# Notebook: a minibinder against a pyridoxamine 5'-phosphate oxidase N-terminal domain protein

The target is a bacterial pyridoxamine 5'-phosphate oxidase N-terminal domain-containing protein.

Target sequence: MGLDDPRIQGFLATKDVAVLATVQADGAPLAMPMWFLHAPASLTMISVADTQKVRNLRRDPRVSVVAEAVAGGGEVRGVTVQGRGEFLSDGPERRALIDRFHEKYRGLQRLWNGKAMPANRVMFRIVPSRVRSWGLG

Starting design, the first current lead: EEEEEEEELEAMAMRMMEAAEQMMESIEKKGKKRKKGKKGDEDEEDEAIELLYQAVDFFEYVIMILAQLLQEIEERRERRQ

In silico complex, binder last:
């Protein structure tokens, strides 16, 4: 089951937050909750540029992302995506993705004080290499 | 009244987000200054630099939580219309 599987895409569409794991200089993981966009080919995230997770990602592009849910009946559902982070430079694709972030997270207009995206942010995508799911059928 | 309480919470969240942004900027400048001026003591510098930038990760997370609060307030207003 790959990231483009409709069941995985449908589950991710219900999630506002996923946890991103990056690799520190000594090999230890750092995990931080992230807003994200889902798409069949990749996930997309925005972060403050001068954070430890971005420093990690610049040194070592290996990442893991997990999103999960527990329903009221005790059903557990989840997706884990292992892959590599790739930074996006300015251009039509990044601008379109910024618009998509504003559609998903309506509070960004306030958070970013009317800006499309502050200058101290970077955008990266997670290109999957291995995808696992549970509870999706 | 609920609207007045929501306005007060909204104003507080906005002020806290502004303060967190200012803290992140200050920390980022300090981190860049340490990287420029440091050589030869990499293990201790690496740990100190990691802690400094992890503080930025923390403030970004705080801003995320505050943004979710603001979004909830906005959704409540929409439901009342």
């Amino acid at each position: 089951m790959g990231l483009d599987d409709p069941r995985i895409q449908g589950f991710l569409a219900t999630k506002d937050v996923a946890v991103l794991a990056t690799v520190q200089a000594d090999g230890a993981p750092l995990a931080m909750p992230m807003w994200f966009l889902h798409a069949p080919a990749s996930l997309t995230m925005i972060s403050v540029a001068d954070t430890q997770k971005v420093r990690n990602l610049r040194r070592d592009p290996r990442v893991s992302v997990v999103a999960e849910a527990v329903a009221g009946g005790g059903e557990v559902r989840g997706v884990t995506v292992q892959g590599r982070g790739e930074f996006l430079s300015d251009g039509p694709e990044r601008r379109a993705l910024i618009d998509r972030f504003h559609e998903k997270y309506r509070g960004l207009q306030r958070l970013w004080n009317g800006k499309a995206m502050p200058a101290n942010r970077v955008m990266f995508r997670i290109v999957p290499s291995r995808v696992r799911s549970w509870g999706l059928g | 009244e609920e609207e007045e309480e929501e306005e007060e919470l909204e104003a507080m969240a906005m002020r806290m987000m502004e303060a967190a942004e200012q803290m992140m900027e200050s920390i980022e400048k300090k981190g860049k200054k340490r990287k420029k001026g440091k050589k030869g003591d990499e293990d201790e510098e690496d740990e100190a630099i990691e802690l400094l930038y992890q503080a930025v990760d923390f403030f970004e997370y705080v801003i995320m939580i505050l943004a979710q609060l603001l979004q909830e307030i906005e959704e409540r207003r929409e439901r009342r219309q």

All structures and binding outcomes here are computed, read from modelled complexes and how convincing their interfaces look; none is measured.

## Design 1: E60K + Y61F + E78R

All three swaps fall on helix 3 of the binder. Glu60 hydrogen-bonds to target Ser47 and to the backbone of Val48, and forms a salt bridge with target Lys53. Tyr61 rests against target Pro33, and Glu78 pairs with target Arg106.

Predicted affinity is far lower, and the current lead stays. The model gives no reliable placement, so there are no new contacts to read. A likely reason is charge: Lys60 and Arg78 put positive groups where the target is already positive.

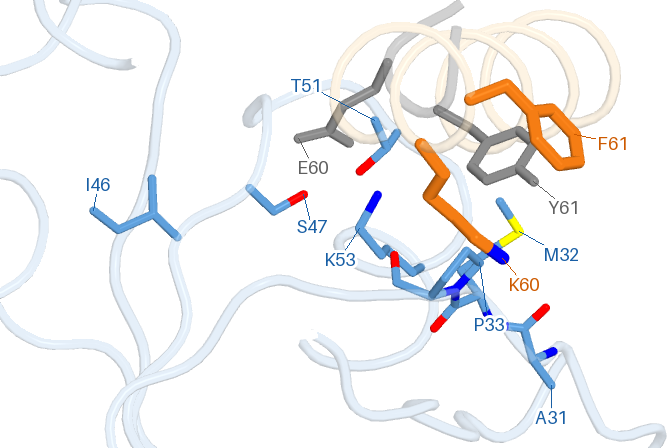
E60K and Y61F laid onto the earlier design's pose, with the old side chains gray, the new ones orange and target residues including Pro33, Ser47 and Lys53 blue. Here and below, any dashes link polar atoms that lie close in one sampled model; the text goes by what most predictions agree on, which may be fewer bonds.

## Design 2: E7N + M23S + M64D

Glu7 and Met23, on helix 1, have no steady contact with the target. Met64, on helix 3, lies against target Pro33, Met34 and Trp35.

The predicted affinity comes out lower, so the lead is unchanged. Asp64 keeps only the Trp35 contact, while the binder's Ala67 picks up target Leu111. A small charged side chain probably suits this greasy patch poorly, though the three swaps are not separated.

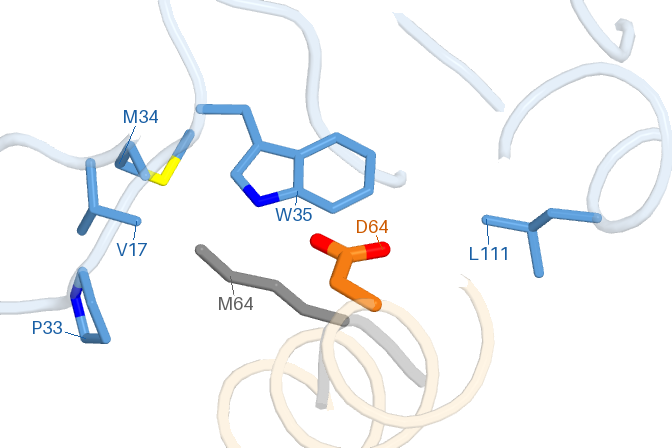
M64D beside target residues Pro33, Met34, Trp35 and Leu111.

## Design 3: E50D + E60H

Both swaps are on helix 3. Glu50 sits against target Gln52, and Glu60 holds the Ser47, Val48 and Lys53 contacts described above.

This design has far lower predicted affinity and is set aside. Again the pose is too uncertain to show what replaces the old contacts. Histidine lacks glutamate's negative charge, so losing the pairing with Lys53 is a plausible cause; E50D could also contribute.

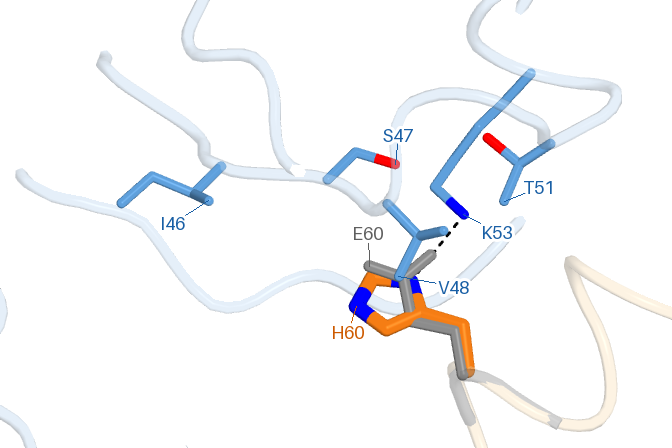
E60H near target residues Ser47, Val48 and Lys53.

## Design 4: M14D + E50Q + E74Q

Met14, on helix 1, and Glu74, on helix 3, each make only marginal contact with target Arg110. Glu50 sits against target Gln52.

Predicted affinity is about the same, and the current lead is kept. Asp14 now forms a salt bridge with Arg110, Gln50 stays against Gln52, and Gln74 has no steady contact. The added charge pair seems to bring no net benefit in this combination.

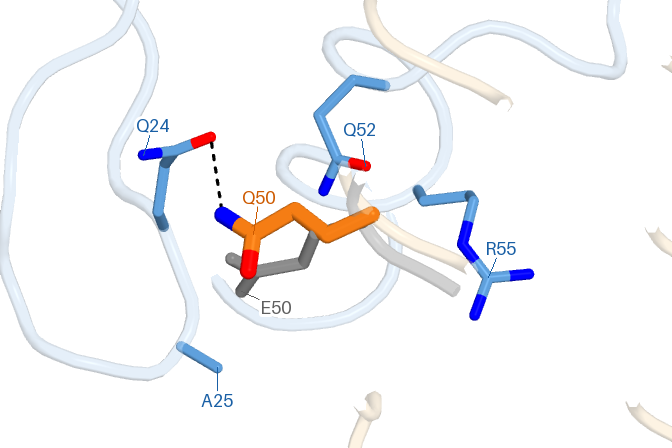
E50Q facing target residues Gln24, Gln52 and Arg55.

## Design 5: Y53R + A67V

Tyr53, on helix 3, lies against target Asp50, Thr51, Gln52 and Arg55, and its backbone hydrogen-bonds with that of Gln52. Ala67, further along the helix, touches target Trp35.

Here the predicted affinity is lower; the lead does not change. Arg53 pairs with target Asp50 but crowds the like-charged Arg55, and the backbone bond is gone. Val67 reaches Trp35, Gly107 and Leu111. Nearby, Lys32, Glu50 and Gln54 lose their contacts. The clash of charge at Arg55 may outweigh the new salt bridge.

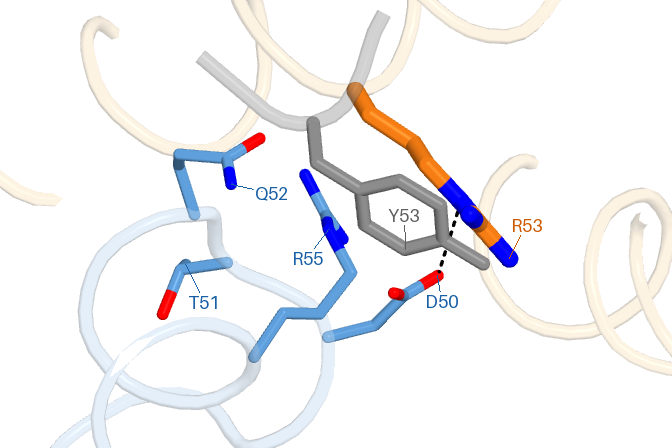
Y53R among target residues Asp50, Thr51, Gln52 and Arg55.

## Design 6: M23S + E50D + M64D

Met23 has no steady target contact, Glu50 rests on target Gln52, and Met64 covers target Pro33, Met34 and Trp35.

Predicted affinity is far lower, leaving the lead in place. No dependable pose emerges. Placing a charge at 64 against nonpolar neighbours is again a likely part of the problem, but the swaps cannot be told apart.

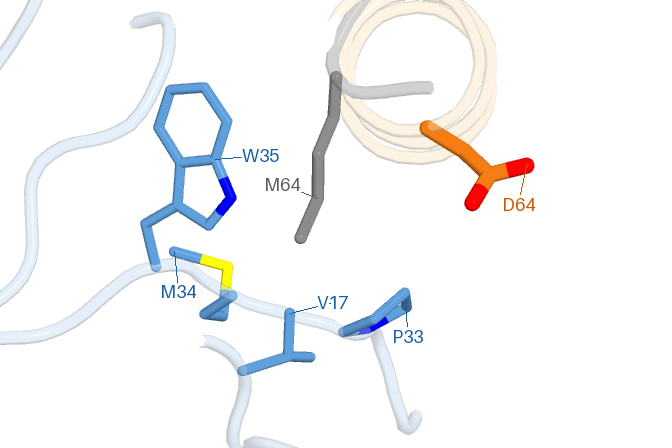
M64D laid onto the earlier design's pose, near target residues Pro33, Met34 and Trp35.

## Design 7: K35R + V56A + I63M

Lys35, on helix 1, sits close to target Arg55, a like charge. On helix 3, Val56 touches target Thr51 and Ile63 touches target Leu111.

Predicted affinity is higher, and this design becomes the current lead, carrying all three swaps forward. Each new residue keeps its predecessor's contact. Elsewhere, Ala67 shifts from Trp35 to Leu111, and Lys32 loses a salt bridge with target Asp50. These contacts do not explain the gain.

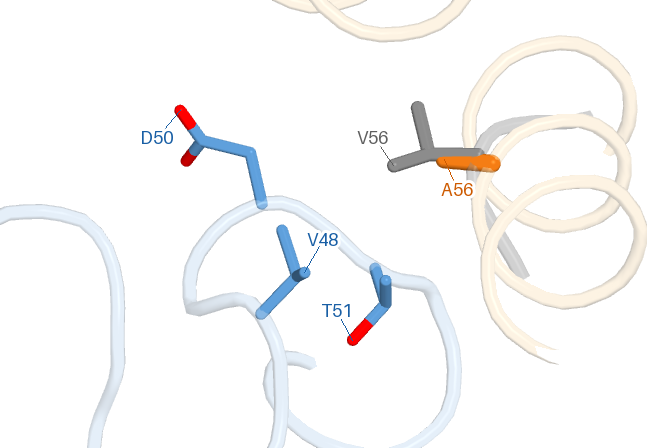
V56A beside target residues Val48, Asp50 and Thr51.

## Design 8: Q68L + E74D

Gln68, on helix 3, lies against target Trp35. Glu74, one of the last residues of that helix to approach the target, only grazes Arg110.

The predicted affinity is about the same, so the lead stands. Leu68 still covers Trp35, Asp74 forms a salt bridge with Arg110, and Ala67 regains Trp35. Glu75, however, loses its salt bridge with target Arg106. One charge pair gained and one lost may roughly cancel.

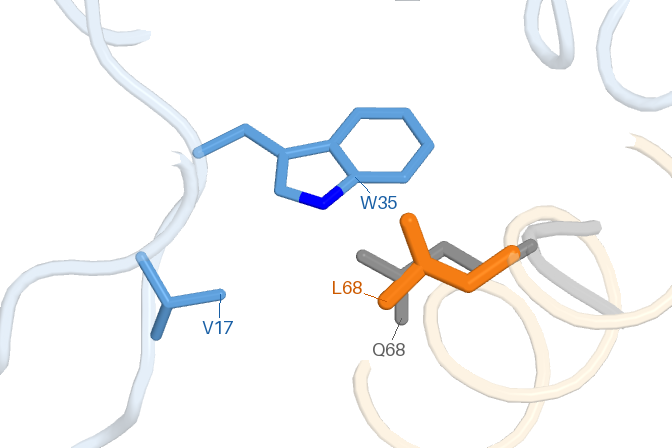
Q68L against target residues Val17 and Trp35.

## Design 9: E21K + E50D + E74D

Glu21, on helix 1, has a marginal contact with target Asn113. Glu50 hydrogen-bonds to target Gln24 and rests on Gln52. Glu74 only grazes target Arg110.

Predicted affinity is higher; this is the new current lead, with all three swaps kept. Lys21 lies at the edge of target Leu111. Asp50 of the binder now hydrogen-bonds to Gln52 and forms a salt bridge with Arg55, while Asp74 pairs with Arg110. Two new pairings of opposite charge probably help, though neither is isolated.

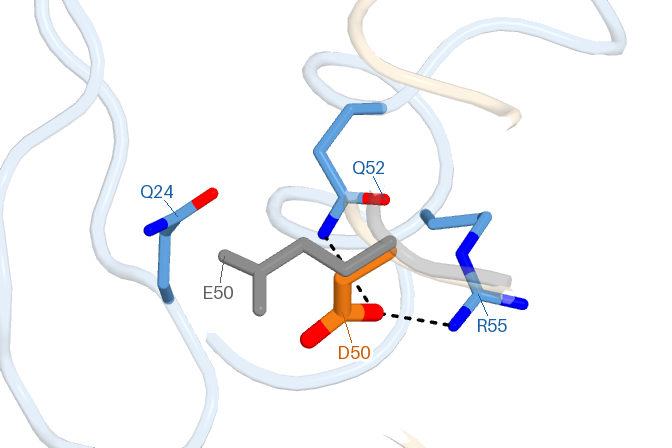
E50D with target residues Gln24, Gln52 and Arg55.

## Design 10: E28D + Y53D + R77K

Glu28, on helix 1, lies against target Asp50, a like charge. Tyr53 keeps its broad contact from Asp50 to Arg55, and Arg77, on helix 3, sits near the like-charged target Arg110.

Predicted affinity is far lower, and the lead holds. Asp53 keeps the backbone bond and gains a salt bridge with Arg55, but no longer touches target Asp50. Asp28 remains near that acid, and Lys77 has no steady contact. Losing tyrosine's aromatic surface may cost more than the salt bridge returns.

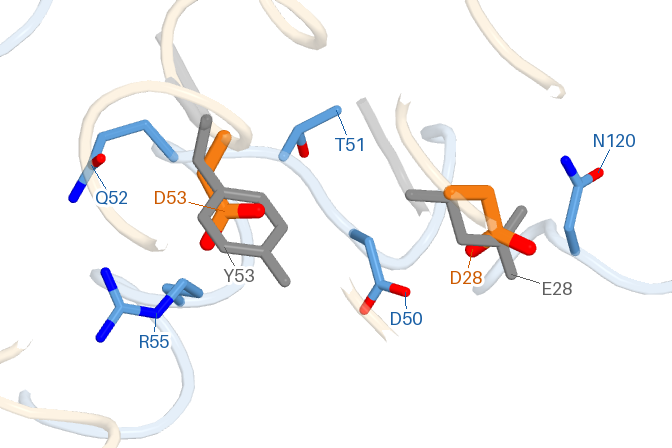
Y53D and E28D near target residues Asp50, Gln52, Arg55 and Asn120.

## Design 11: Y53W + Y61V + E78G

Tyr53 spans target residues Asp50 to Arg55, Tyr61 touches target Pro33, and Glu78 forms a salt bridge with target Arg106.

This combination has far lower predicted affinity and is not carried forward. Trp53 and Val61 retain the old contacts; Gly78, without a side chain to pair with, loses Arg106. That loss may contribute, but the contacts do not fully explain so large a drop.

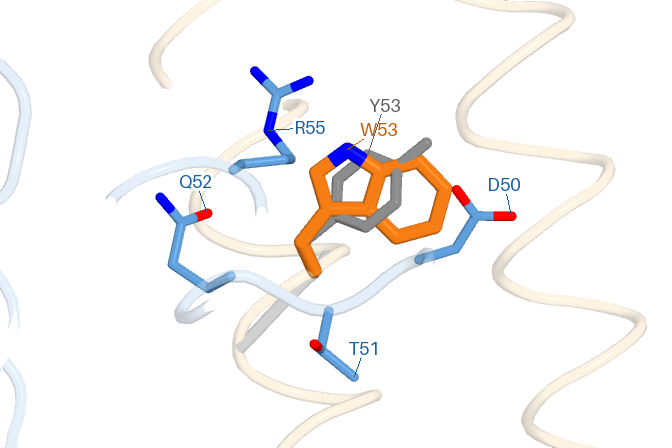
Y53W among target residues Asp50, Thr51, Gln52 and Arg55.

## Design 12: E60M + D74N

Glu60 holds target Ser47, Val48 and Lys53 through polar contacts, and Asp74 pairs with target Arg110.

Predicted affinity is far lower, so the lead remains. Met60 touches Met34, Ser47, Val48 and Lys53 but offers neither the hydrogen bonds nor the charge. Asn74 loses its hold on Arg110, and Glu78 loses Arg106. Greasy contact appears a poor substitute for the lost polar pairing.

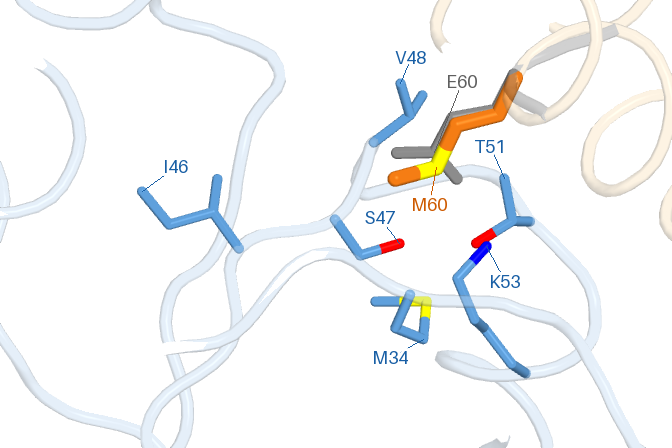
E60M beside target residues Met34, Ser47, Val48 and Lys53.

## Design 13: A56L + D57L + R77Y

Ala56 touches target Thr51. Asp57, its neighbour on helix 3, hydrogen-bonds to the backbone of target Gln52 and Lys53 and forms a salt bridge with Lys53. Arg77 sits near target Arg110.

Predicted affinity is far lower, and the lead is retained. The pose cannot be trusted for new contacts. Leu57 can neither hydrogen-bond through its side chain nor pair with Lys53, a likely but unisolated cause.

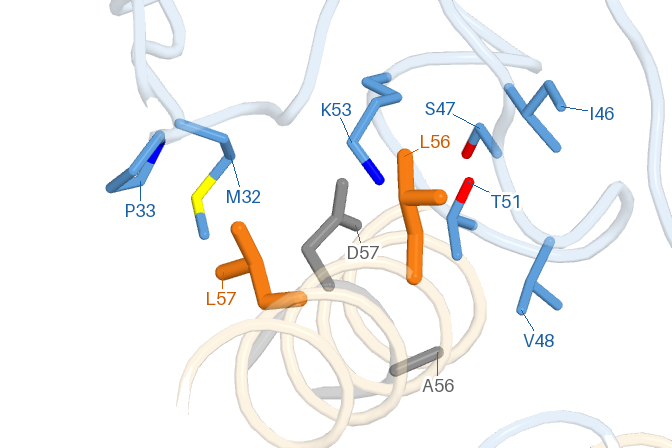
D57L and A56L laid onto the earlier design's pose, near target residues Thr51 and Lys53.

## Design 14: Q54N + E60R + R77D

Gln54 hydrogen-bonds to target Gln24 and rests on Gln52. Glu60 pairs with target Lys53, and Arg77 lies near target Arg110.

The outcome is far lower predicted affinity, with no change of lead. No reliable contacts can be read. Arg60 would set positive charge against Lys53, the likeliest fault; whether Asp77 helps near Arg110 stays hidden.

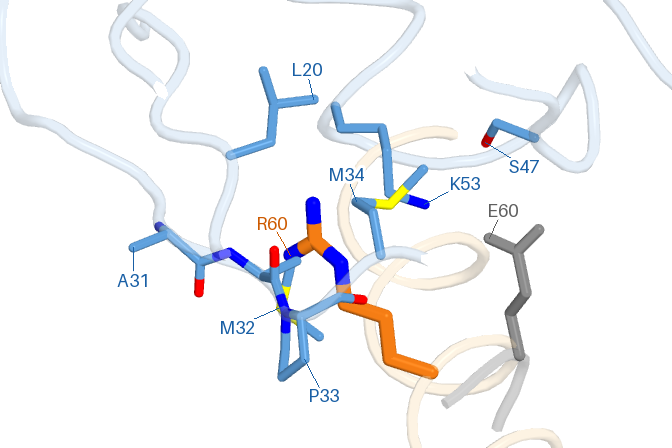
E60R laid onto the earlier design's pose, near target residues Pro33, Ser47 and Lys53.

## Design 15: D74L + E78Y

Both residues are acids near the end of helix 3: Asp74 pairs with target Arg110 and Glu78 with target Arg106.

Predicted affinity is lower, and the lead stays. Neither Leu74 nor Tyr78 makes steady contact, and Ala67 loses target Gly107. Two uncharged side chains cannot replace the two salt bridges, which probably explains the loss.

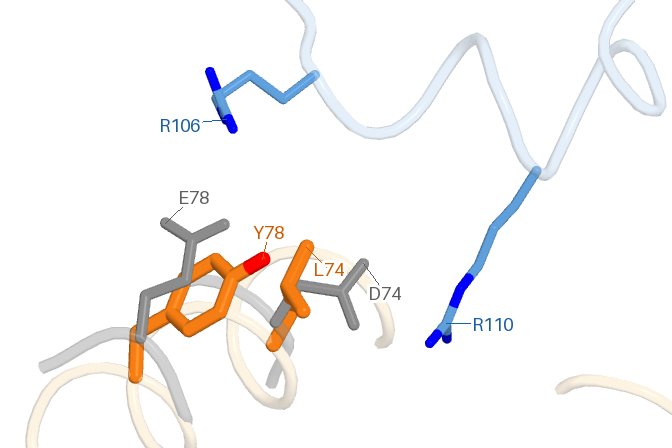
D74L and E78Y beside target residues Arg106 and Arg110.

## Design 16: E1G + G40A

Glu1, in the loop at the start of the chain, and Gly40, on helix 2, have no steady target contact.

Predicted affinity is higher, making this the current lead with both swaps included. The new residues still touch nothing, but Lys32 regains its salt bridge with target Asp50, and Asp43 gains both a backbone hydrogen bond and a salt bridge to target Arg55. Alanine favours helix more than glycine does, so G40A may steady helix 2 near Asp43.

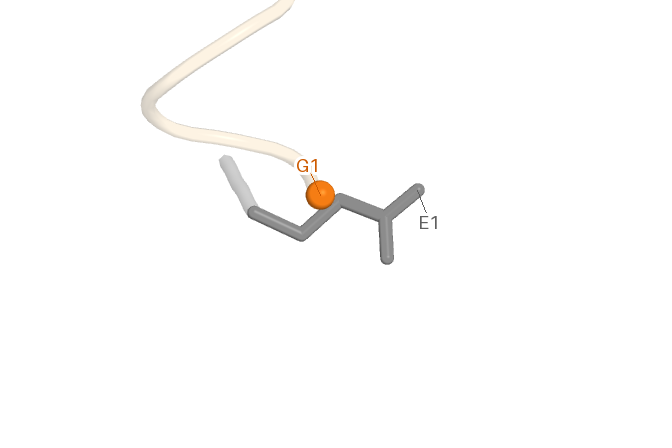
E1G, with no target residue close enough to be drawn.

## Design 17: M16A + G31L + Q54N

Met16 and Gly31, on helix 1, have no steady target contact. Gln54 hydrogen-bonds to target Gln24 and rests on Gln52.

Predicted affinity is about the same, and the lead is kept. Leu31 now touches target Asp50, and Glu28 hydrogen-bonds to target Asn120. Asn54 keeps Gln52 but loses the bond to Gln24, while Lys32 and Asp43 lose their salt bridges. Gains and losses may balance.

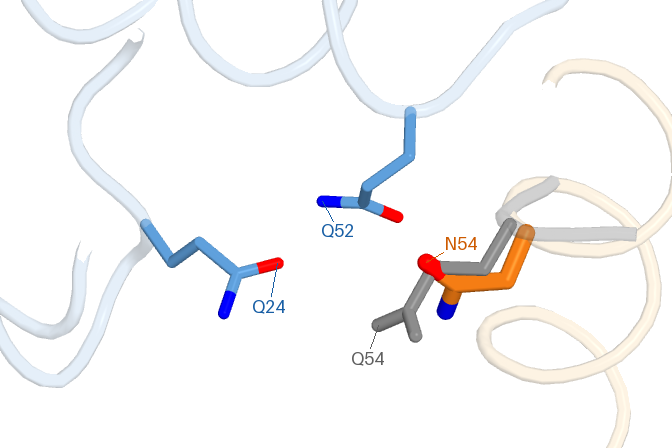
Q54N near target residues Gln24 and Gln52.

## Design 18: R34L + Q54N

Arg34, on helix 1, has no steady target contact; Gln54 has the same two partners as before.

Predicted affinity is lower, and the current lead survives. Leu34 still touches nothing. Asn54 again misses Gln24, perhaps because its side chain is shorter. Lys32 also loses target Asp50, and the binder's Asp50 loses its hydrogen bond to Gln52.

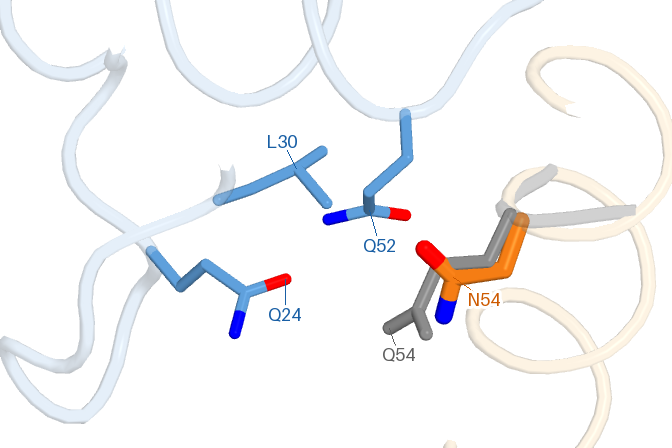
Q54N near target residues Gln24, Leu30 and Gln52.

## The final design

The overall best is Design 16, which carries E1G, E21K, K35R, G40A, E50D, V56A, I63M and E74D. Its predicted affinity is far higher than the starting design's.

Final sequence: GEEEEEEELEAMAMRMMEAAKQMMESIEKKGKKRRKGKKADEDEEDEAIDLLYQAADFFEYVMMILAQLLQEIDERRERRQ

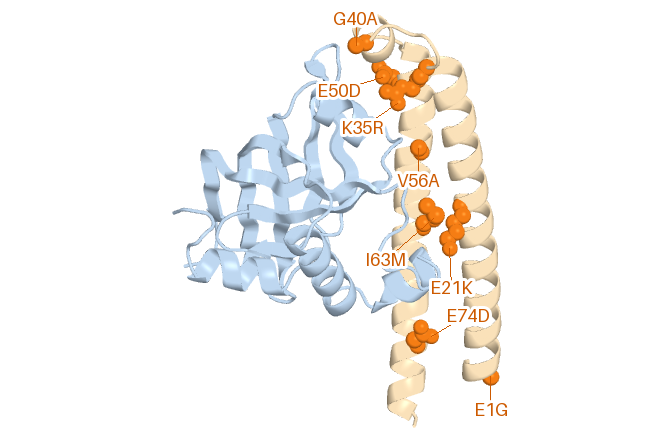
The whole final complex, with the target pale blue, the binder pale orange and the side chains that differ from the start shown as orange spheres.

## What this target wants from a binder

The predictions favor a helix 3 that carries most of the interface. Position 60 gives the most consistent signal: Glu60 suits Ser47, Val48 and Lys53, and every design replacing it, whether with Lys, His, Met or Arg, falls far, though always alongside other swaps. An acid at 57 appears to serve Lys53 similarly, on the evidence of one combined design.

At 53 the predictions favor tyrosine; Arg, Asp and Trp all accompany losses, and tryptophan's is not explained by contacts. Position 64 favors a nonpolar side chain against Pro33, Met34 and Trp35, and aspartate there is best avoided. Gln54 looks preferable to the shorter Asn, but one design with Asn holds level.

Near the end of helix 3, acids at 74 and 78 match Arg110 and Arg106. Asp74 appears in one level design and one improved one, so its own value is uncertain. Asp50 is likewise context-dependent: it joins both a gain and large losses. Finally, residues away from the target may matter too, as E1G + G40A suggests, though which swap helps remains open.